# Mutational analysis of a minibinder against a Halieaceae protein-tyrosine-phosphatase

The target was a protein-tyrosine-phosphatase from Halieaceae.

Target sequence: MMWFRPELRVLFVCTANVCRSPLAEAMLRHRLRAMGLGRRVQVRSAGTRVGQRGRRPDPRVVKVAGEAGVSLGRIRAAPLVPDMLANSDYVLVMDRGHLSDITVLMGDAPVPESVRLLGEYVSAETAEADIADPYFGHLEGFVEVFSQIDRALDGLVPDLQQRLRGSGLAL

Starting binder sequence: SYKELIKEIRKAARRLRGEEDDDDDDDDDDYSVMIEEDPDGDEYFEYEDINGDAYYMDVDSPDFEEGLRELLEKIRAQ

Predicted structure:
Amino acid sequence: MMWFRPELRVLFVCTANVCRSPLAEAMLRHRLRAMGLGRRVQVRSAGTRVGQRGRRPDPRVVKVAGEAGVSLGRIRAAPLVPDMLANSDYVLVMDRGHLSDITVLMGDAPVPESVRLLGEYVSAETAEADIADPYFGHLEGFVEVFSQIDRALDGLVPDLQQRLRGSGLAL
Amino acid sequence: SYKELIKEIRKAARRLRGEEDDDDDDDDDDYSVMIEEDPDGDEYFEYEDINGDAYYMDVDSPDFEEGLRELLEKIRAQ
């Protein structure tokens, strides 16, 4: 029986896991599948303040993603737990508030070095721009969040490819 | 037919997650239990367990249907 496991695991994190992080999950998964990398990189998302698993993504996110040909599929809100951090090669948070929430989650344990702002991938210098919560705004805010994530993924995907080349070529 | 096995796996996985009553017609977009096709046309089955761990198997594997049966039994035993 020939089960395969992913070589890399990417976790996107926001507050409620209904706007920013499910959008990032869907967008990265979409790119990876188009590149033939869908079974080599697992993509997930979670929220720092999710009481119950199962909330559907915000309809405005679904609309904006759908206009770009990106399906959110059956993504459902899931609470972030410490094991997810330990088991992920990338933990990509949307803003500095999520970093603080993870520090609280870890208690006395150190925050893993895999935890970074997604916005860091936008610039070669260091872009530490937060990707703001669009929930209380208009549809234009969701379009801007999509654009910010899209630009960050332009930087993230080459980094993933480089790590995969290192693992895939032993000869 | 492995399509019936995939339906049973999806049903069992949703029951395990407490999502059995979720009346939802997006089964084709359920990334936790799905057949996907890569750009070369090769099909693979994707399963995500309750811990969030992903497992893949190529549809053209000689053991594909037996692998699905074993997965279904494992899920039902949980």

All structures and binding effects were predicted computationally rather than measured.

## 1. D22Y, Y56I and D63I

In the starting binder, Asp22 formed salt bridges with target Arg74 and Arg76, and Asp63 hydrogen-bonded to the target's Met1 backbone. Tyr56 lay against target Phe4, Arg5, Pro6 and Arg39. The predicted effect on binding was strongly unfavorable. Tyr22 found no stable partner, Ile56 lost target Arg5 and Pro6, and Ile63 traded its hydrogen bond for contact with target Met2. Any of these losses may have contributed.

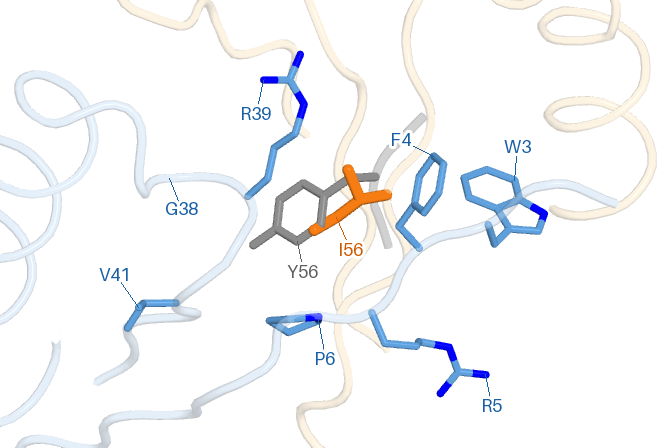
Y56I near target Phe4, Arg5, Pro6 and Arg39, with the old side chain gray, the new one orange and target residues blue. These views use one predicted model apiece and draw its polar contacts as dashes; a bond that most other predictions lack is treated as absent in the text.

## 2. P39A, D42E and F45Y

Binder Pro39 rested on target Ala34 and Gly36, Asp42 grazed target Arg39, and Phe45 contacted target Trp3. The mutant showed greatly reduced predicted binding. It could not be placed reliably on the target, so the cause remained unresolved.

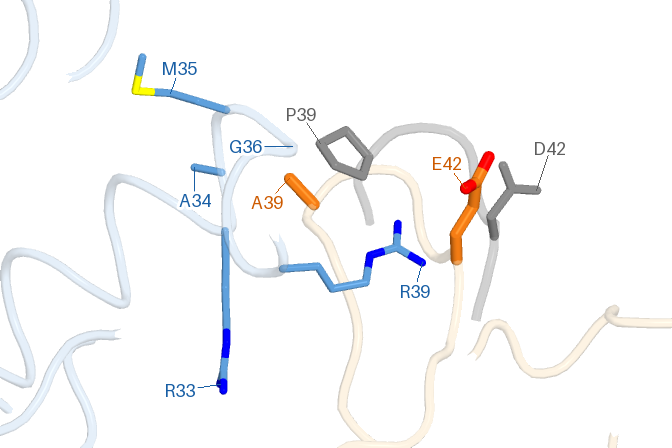
P39A and D42E near target Ala34, Gly36 and Arg39.

## 3. Y31Q, Y56N and E70I

Binder Tyr31 lay against target Arg29, Arg33 and Gly73 and hydrogen-bonded to the target's Ser71 backbone. Tyr56 covered the target's Phe4 region, and Glu70 touched target Met1. Together, the mutations appeared to disfavor binding strongly in the model. No dependable complex emerged, possibly because small amides could not replace two broad rings.

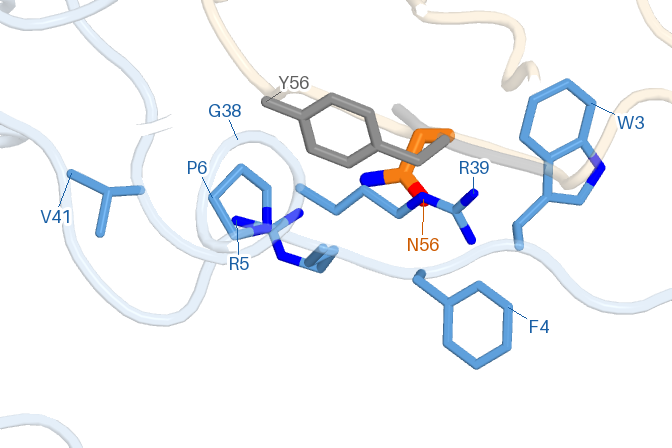
Y56N near target Phe4, Arg5, Pro6 and Arg39.

## 4. D30Y, D53N and S61H

Binder Asp30 and Asp53 paired with target Arg74 and Arg5, respectively, while Ser61 brushed target Met2. This mutant was expected to bind less tightly. Asn53 hydrogen-bonded to Arg5 and His61 settled against Met2, but Tyr30 made no lasting contact, and binder Asp29 lost its backbone hydrogen bond to Arg74. Removing two charges that complemented arginines probably outweighed the gains.

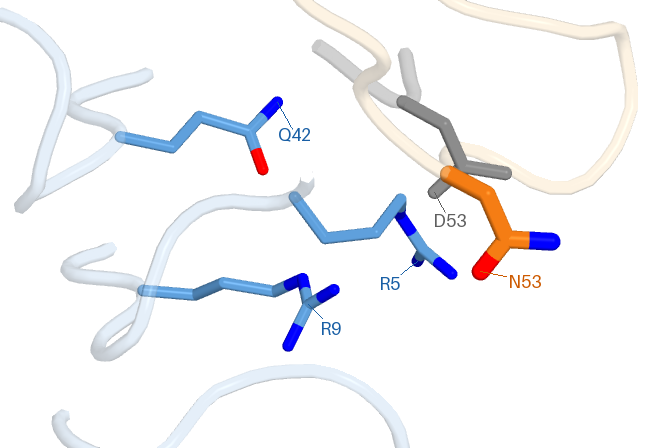
D53N near target Arg5, Arg9 and Gln42.

## 5. E19R, D22S and D24I

Binder loop residues Glu19, Asp22 and Asp24 all formed salt bridges with target Arg74. Both aspartates also reached target Arg76, and Asp24 reached target Arg56. The computed effect was unfavorable. No replacement held a contact, and binder Asp29 again lost its backbone bond, suggesting that this basic patch needed an acidic partner.

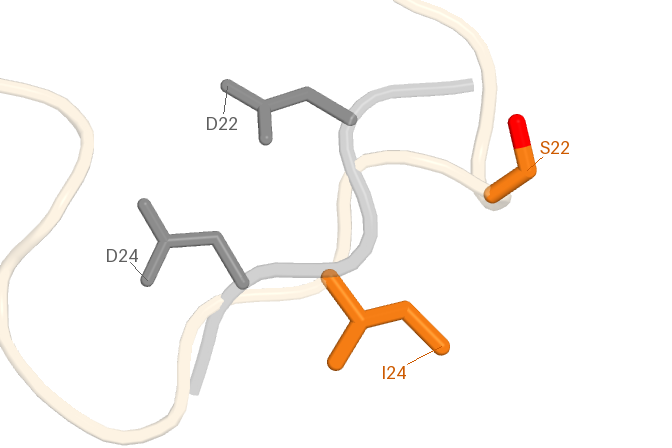
D24I and D22S, with the earlier binder superposed on the new pose and no target residue near enough to draw.

## 6. Y31H, E48A and Y56H

Binder Tyr31 lay on target Arg29 and Arg33, Glu48 paired with target Arg44, and Tyr56 covered the target's Phe4 region. The mutant showed much weaker predicted binding and no reliable binding mode. The smaller, more polar histidine rings may have been poor substitutes, although a salt bridge was removed as well.

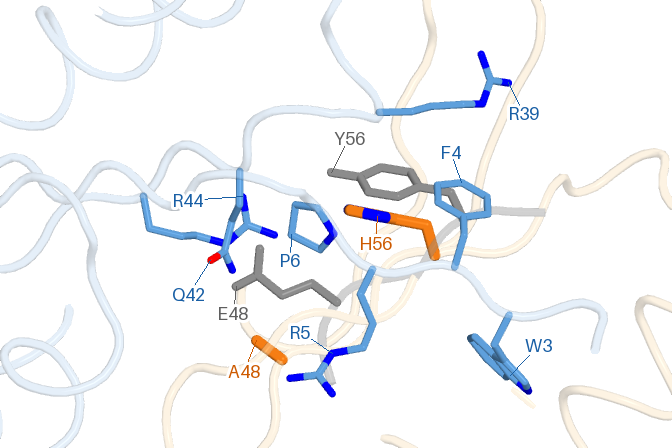
Y56H and E48A near target Phe4, Arg5, Arg39 and Arg44.

## 7. E36D and Y56A

Binder Glu36 formed a salt bridge with target Arg33, while Tyr56 spanned target Phe4 to Pro6 and Arg39. The pair was predicted to disfavor binding strongly. The model gave no trustworthy pose, perhaps reflecting the missing ring, the shorter reach of aspartate, or both.

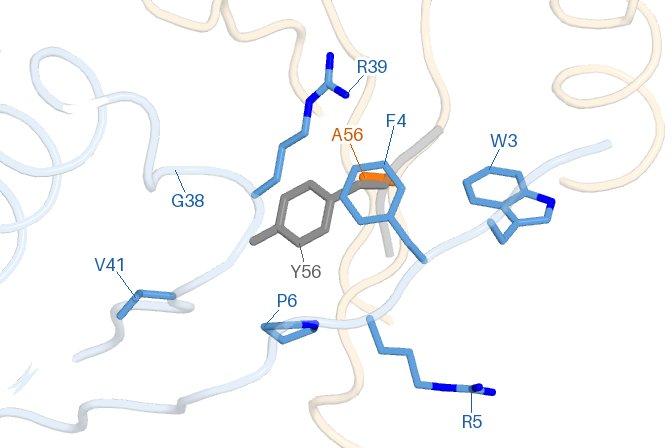
Y56A near target Phe4, Arg5, Pro6 and Arg39.

## 8. D38G and D63I

Binder Asp38 paired with target Arg39, and Asp63 hydrogen-bonded to the target's Met1 backbone. With these mutations, the binder was expected to bind far less tightly. Its placement was uncertain. Both polar interactions were forfeited, and glycine may also have loosened the binder's first strand.

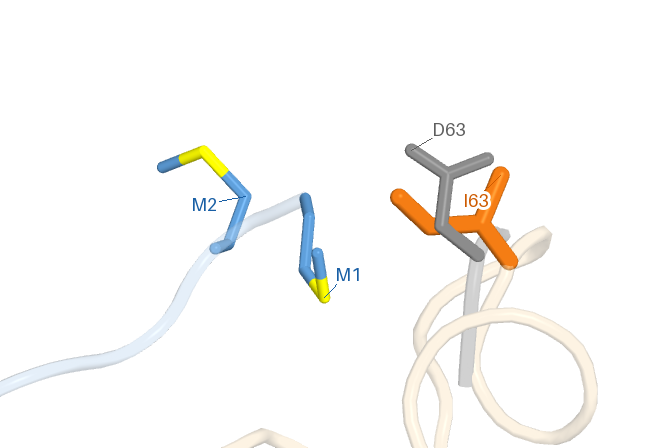
D63I beside target Met1 and Met2, with the mutant superposed on the earlier pose.

## 9. S61G and G67D

Binder Ser61 only skimmed target Met2, and Gly67, in the second helix, lightly touched target Met1 and Trp3. The predicted effect was strongly unfavorable, with no well-defined complex. Such slight contacts did not explain this, though aspartate may have fitted badly beside those nonpolar side chains.

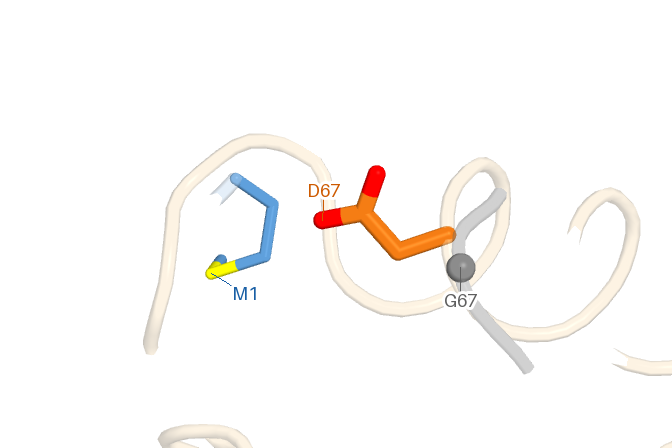
G67D beside target Met1.

## 10. D22E and D42E

Binder Asp22 bridged target Arg74 and Arg76, whereas Asp42 lay at the edge of target Arg39. The mutant showed improved predicted binding and became the current lead. Glu22 held no consistent contact and Glu42 stayed peripheral, but binder Asp26 gained a salt bridge to target Arg56, and Asp29 a hydrogen bond to target Ser71. The benefit may have come indirectly, through loop rearrangement with charge preserved.

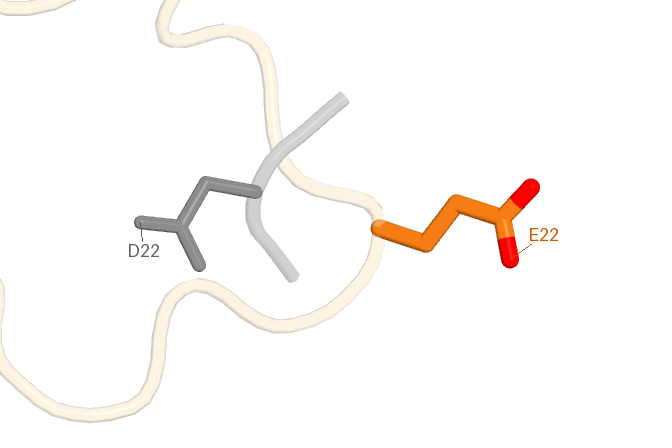
D22E, with the earlier binder superposed on the new pose and no target residue within drawing range.

## 11. E46W, D53E and S61H

Binder Glu46 and Asp53 paired with target Arg33 and Arg5, respectively, and Ser61 grazed target Met2. Collectively, the mutations appeared to favor binding in the model and were carried forward. Trp46 gave up the salt bridge to lie against target Pro6, Arg39 and Gln42. Glu53 kept its bridge and added packing, His61 met Met2, and binder Tyr44 gained a hydrogen bond to the Arg39 backbone. The broad indole plausibly helped, but its contribution was not isolated.

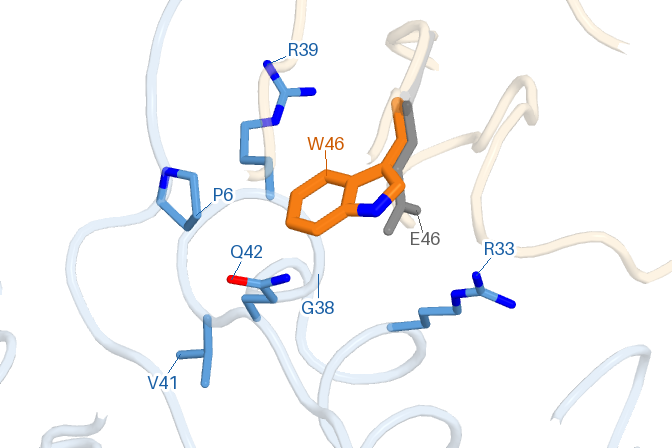
E46W near target Pro6, Arg33, Arg39 and Gln42.

## 12. D26S, E42K and Y56F

In the current lead, Asp26 paired with target Arg56 and Arg74, Glu42 skimmed target Arg39, and Tyr56 contacted target Phe4, Arg5 and Arg39. The mutant was expected to bind about as tightly and was not retained. Ser26 disengaged and Lys42 remained marginal. Phe56 preserved the tyrosine's contacts, suggesting that the ring mattered more than its hydroxyl.

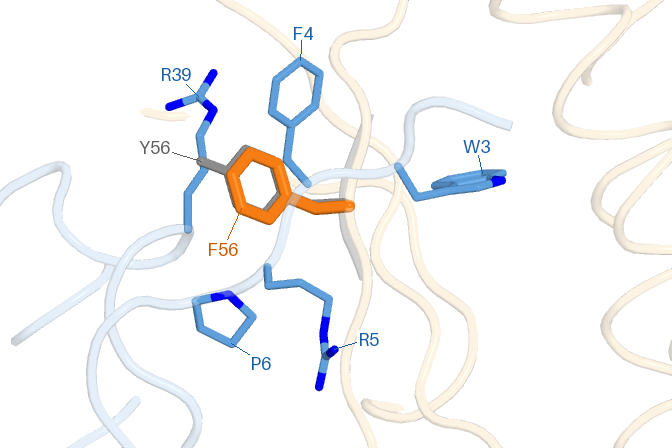
Y56F near target Phe4, Arg5 and Arg39.

## 13. Y44A and A54F

Binder Tyr44 rested on target Arg39 and hydrogen-bonded to its backbone. Ala54 sat against target Pro6 and Gln42, its backbone bonded to target Arg5. The computed effect was strongly unfavorable, and no credible pose was obtained. Losing one ring, crowding in another, or both could have been responsible.

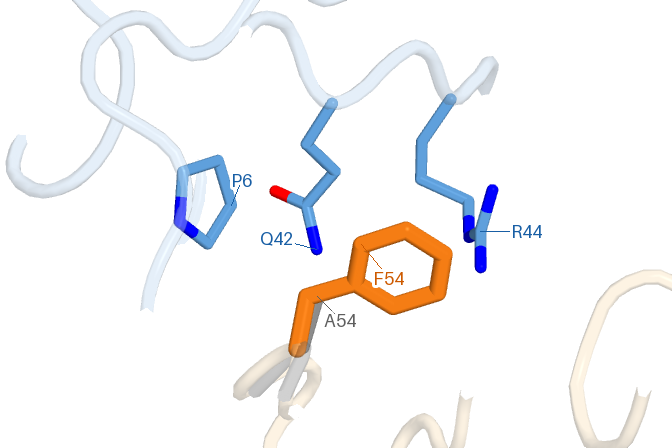
A54F near target Pro6, Gln42 and Arg44.

## 14. A54Y

This mutation replaced only binder Ala54, the small strand residue beside target Arg5, Pro6 and Gln42. The mutant showed sharply reduced predicted binding. Tyr54 kept Pro6 and Gln42 and reached target Arg44, but lost the backbone hydrogen bond to Arg5. A bulky ring probably displaced the strand, which would also fit the A54F result.

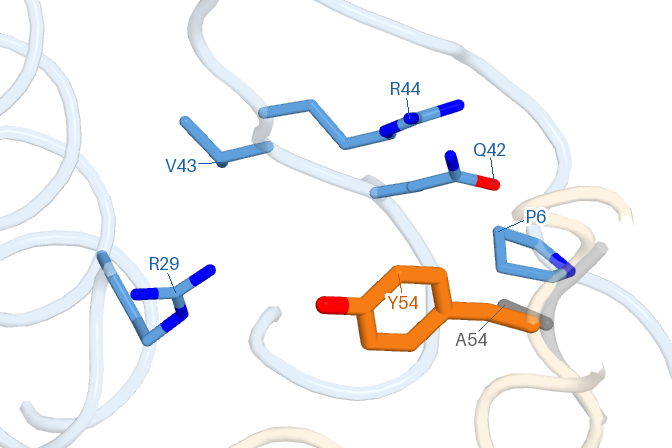
A54Y near target Pro6, Gln42 and Arg44.

## 15. E22W

Although unengaged when first introduced, Glu22 formed salt bridges with target Arg56, Arg74 and Arg76 in the current lead. Taken on its own, E22W was predicted to favor binding, and it was kept. Trp22 lay against target Arg53, Gly54, Arg74 and Arg76. Binder Arg17 and Glu19 newly engaged Arg53, and the Asp23 backbone bonded to Arg56. The indole may have offered cation–π interactions while neighboring acids supplied countercharge. Tyrosine had found no such contacts, albeit in a different background.

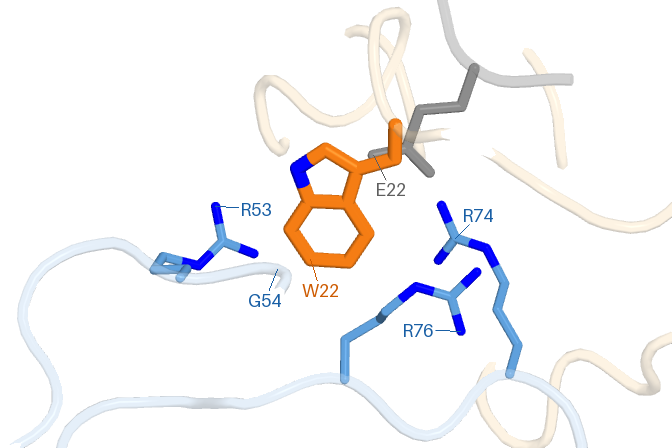
E22W near target Arg53, Gly54, Arg74 and Arg76, with the earlier binder superposed on the new pose.

## The final design and the target's preferences

Mutant 15 was the best overall, carrying D22W, D42E, E46W, D53E and S61H relative to the start. It was predicted to bind far better than the starting binder, through a confidently modelled interface.

Final sequence: SYKELIKEIRKAARRLRGEEDWDDDDDDDDYSVMIEEDPDGEEYFWYEDINGEAYYMDVDHPDFEEGLRELLEKIRAQ

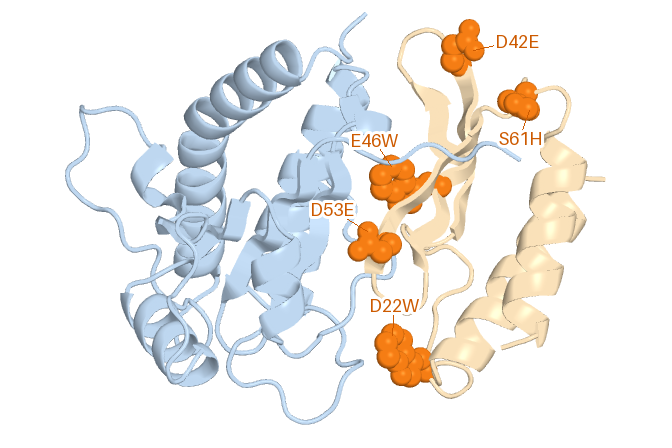
The final complex, with the target pale blue, the binder pale orange and side chains differing from the start as orange spheres.

The predictions favored aromatic packing surrounded by acids on this arginine-rich surface. Along the target's N-terminal segment, they favored tyrosine or phenylalanine at binder position 56, with its backbone bonded to target Phe4, and a small residue at 54. They also supported binder Tyr31 against target Arg29 and Arg33, and Tyr44 and Trp46 around target Arg39, although these were tested only in combinations.

At target Arg53, Arg56, Arg74 and Arg76, the preferred partner was tryptophan at binder position 22 within a loop that kept Glu19, Asp24 and Asp30. Acids at binder positions 36, 38 and 53 complemented target Arg33, Arg39 and Arg5, while positions 26 and 42 appeared tolerant.

The predictions argued most directly against bulk at binder position 54. Combined mutations also cautioned against shrinking the interface tyrosines, stripping several acids from the loop, or placing a charge at position 67.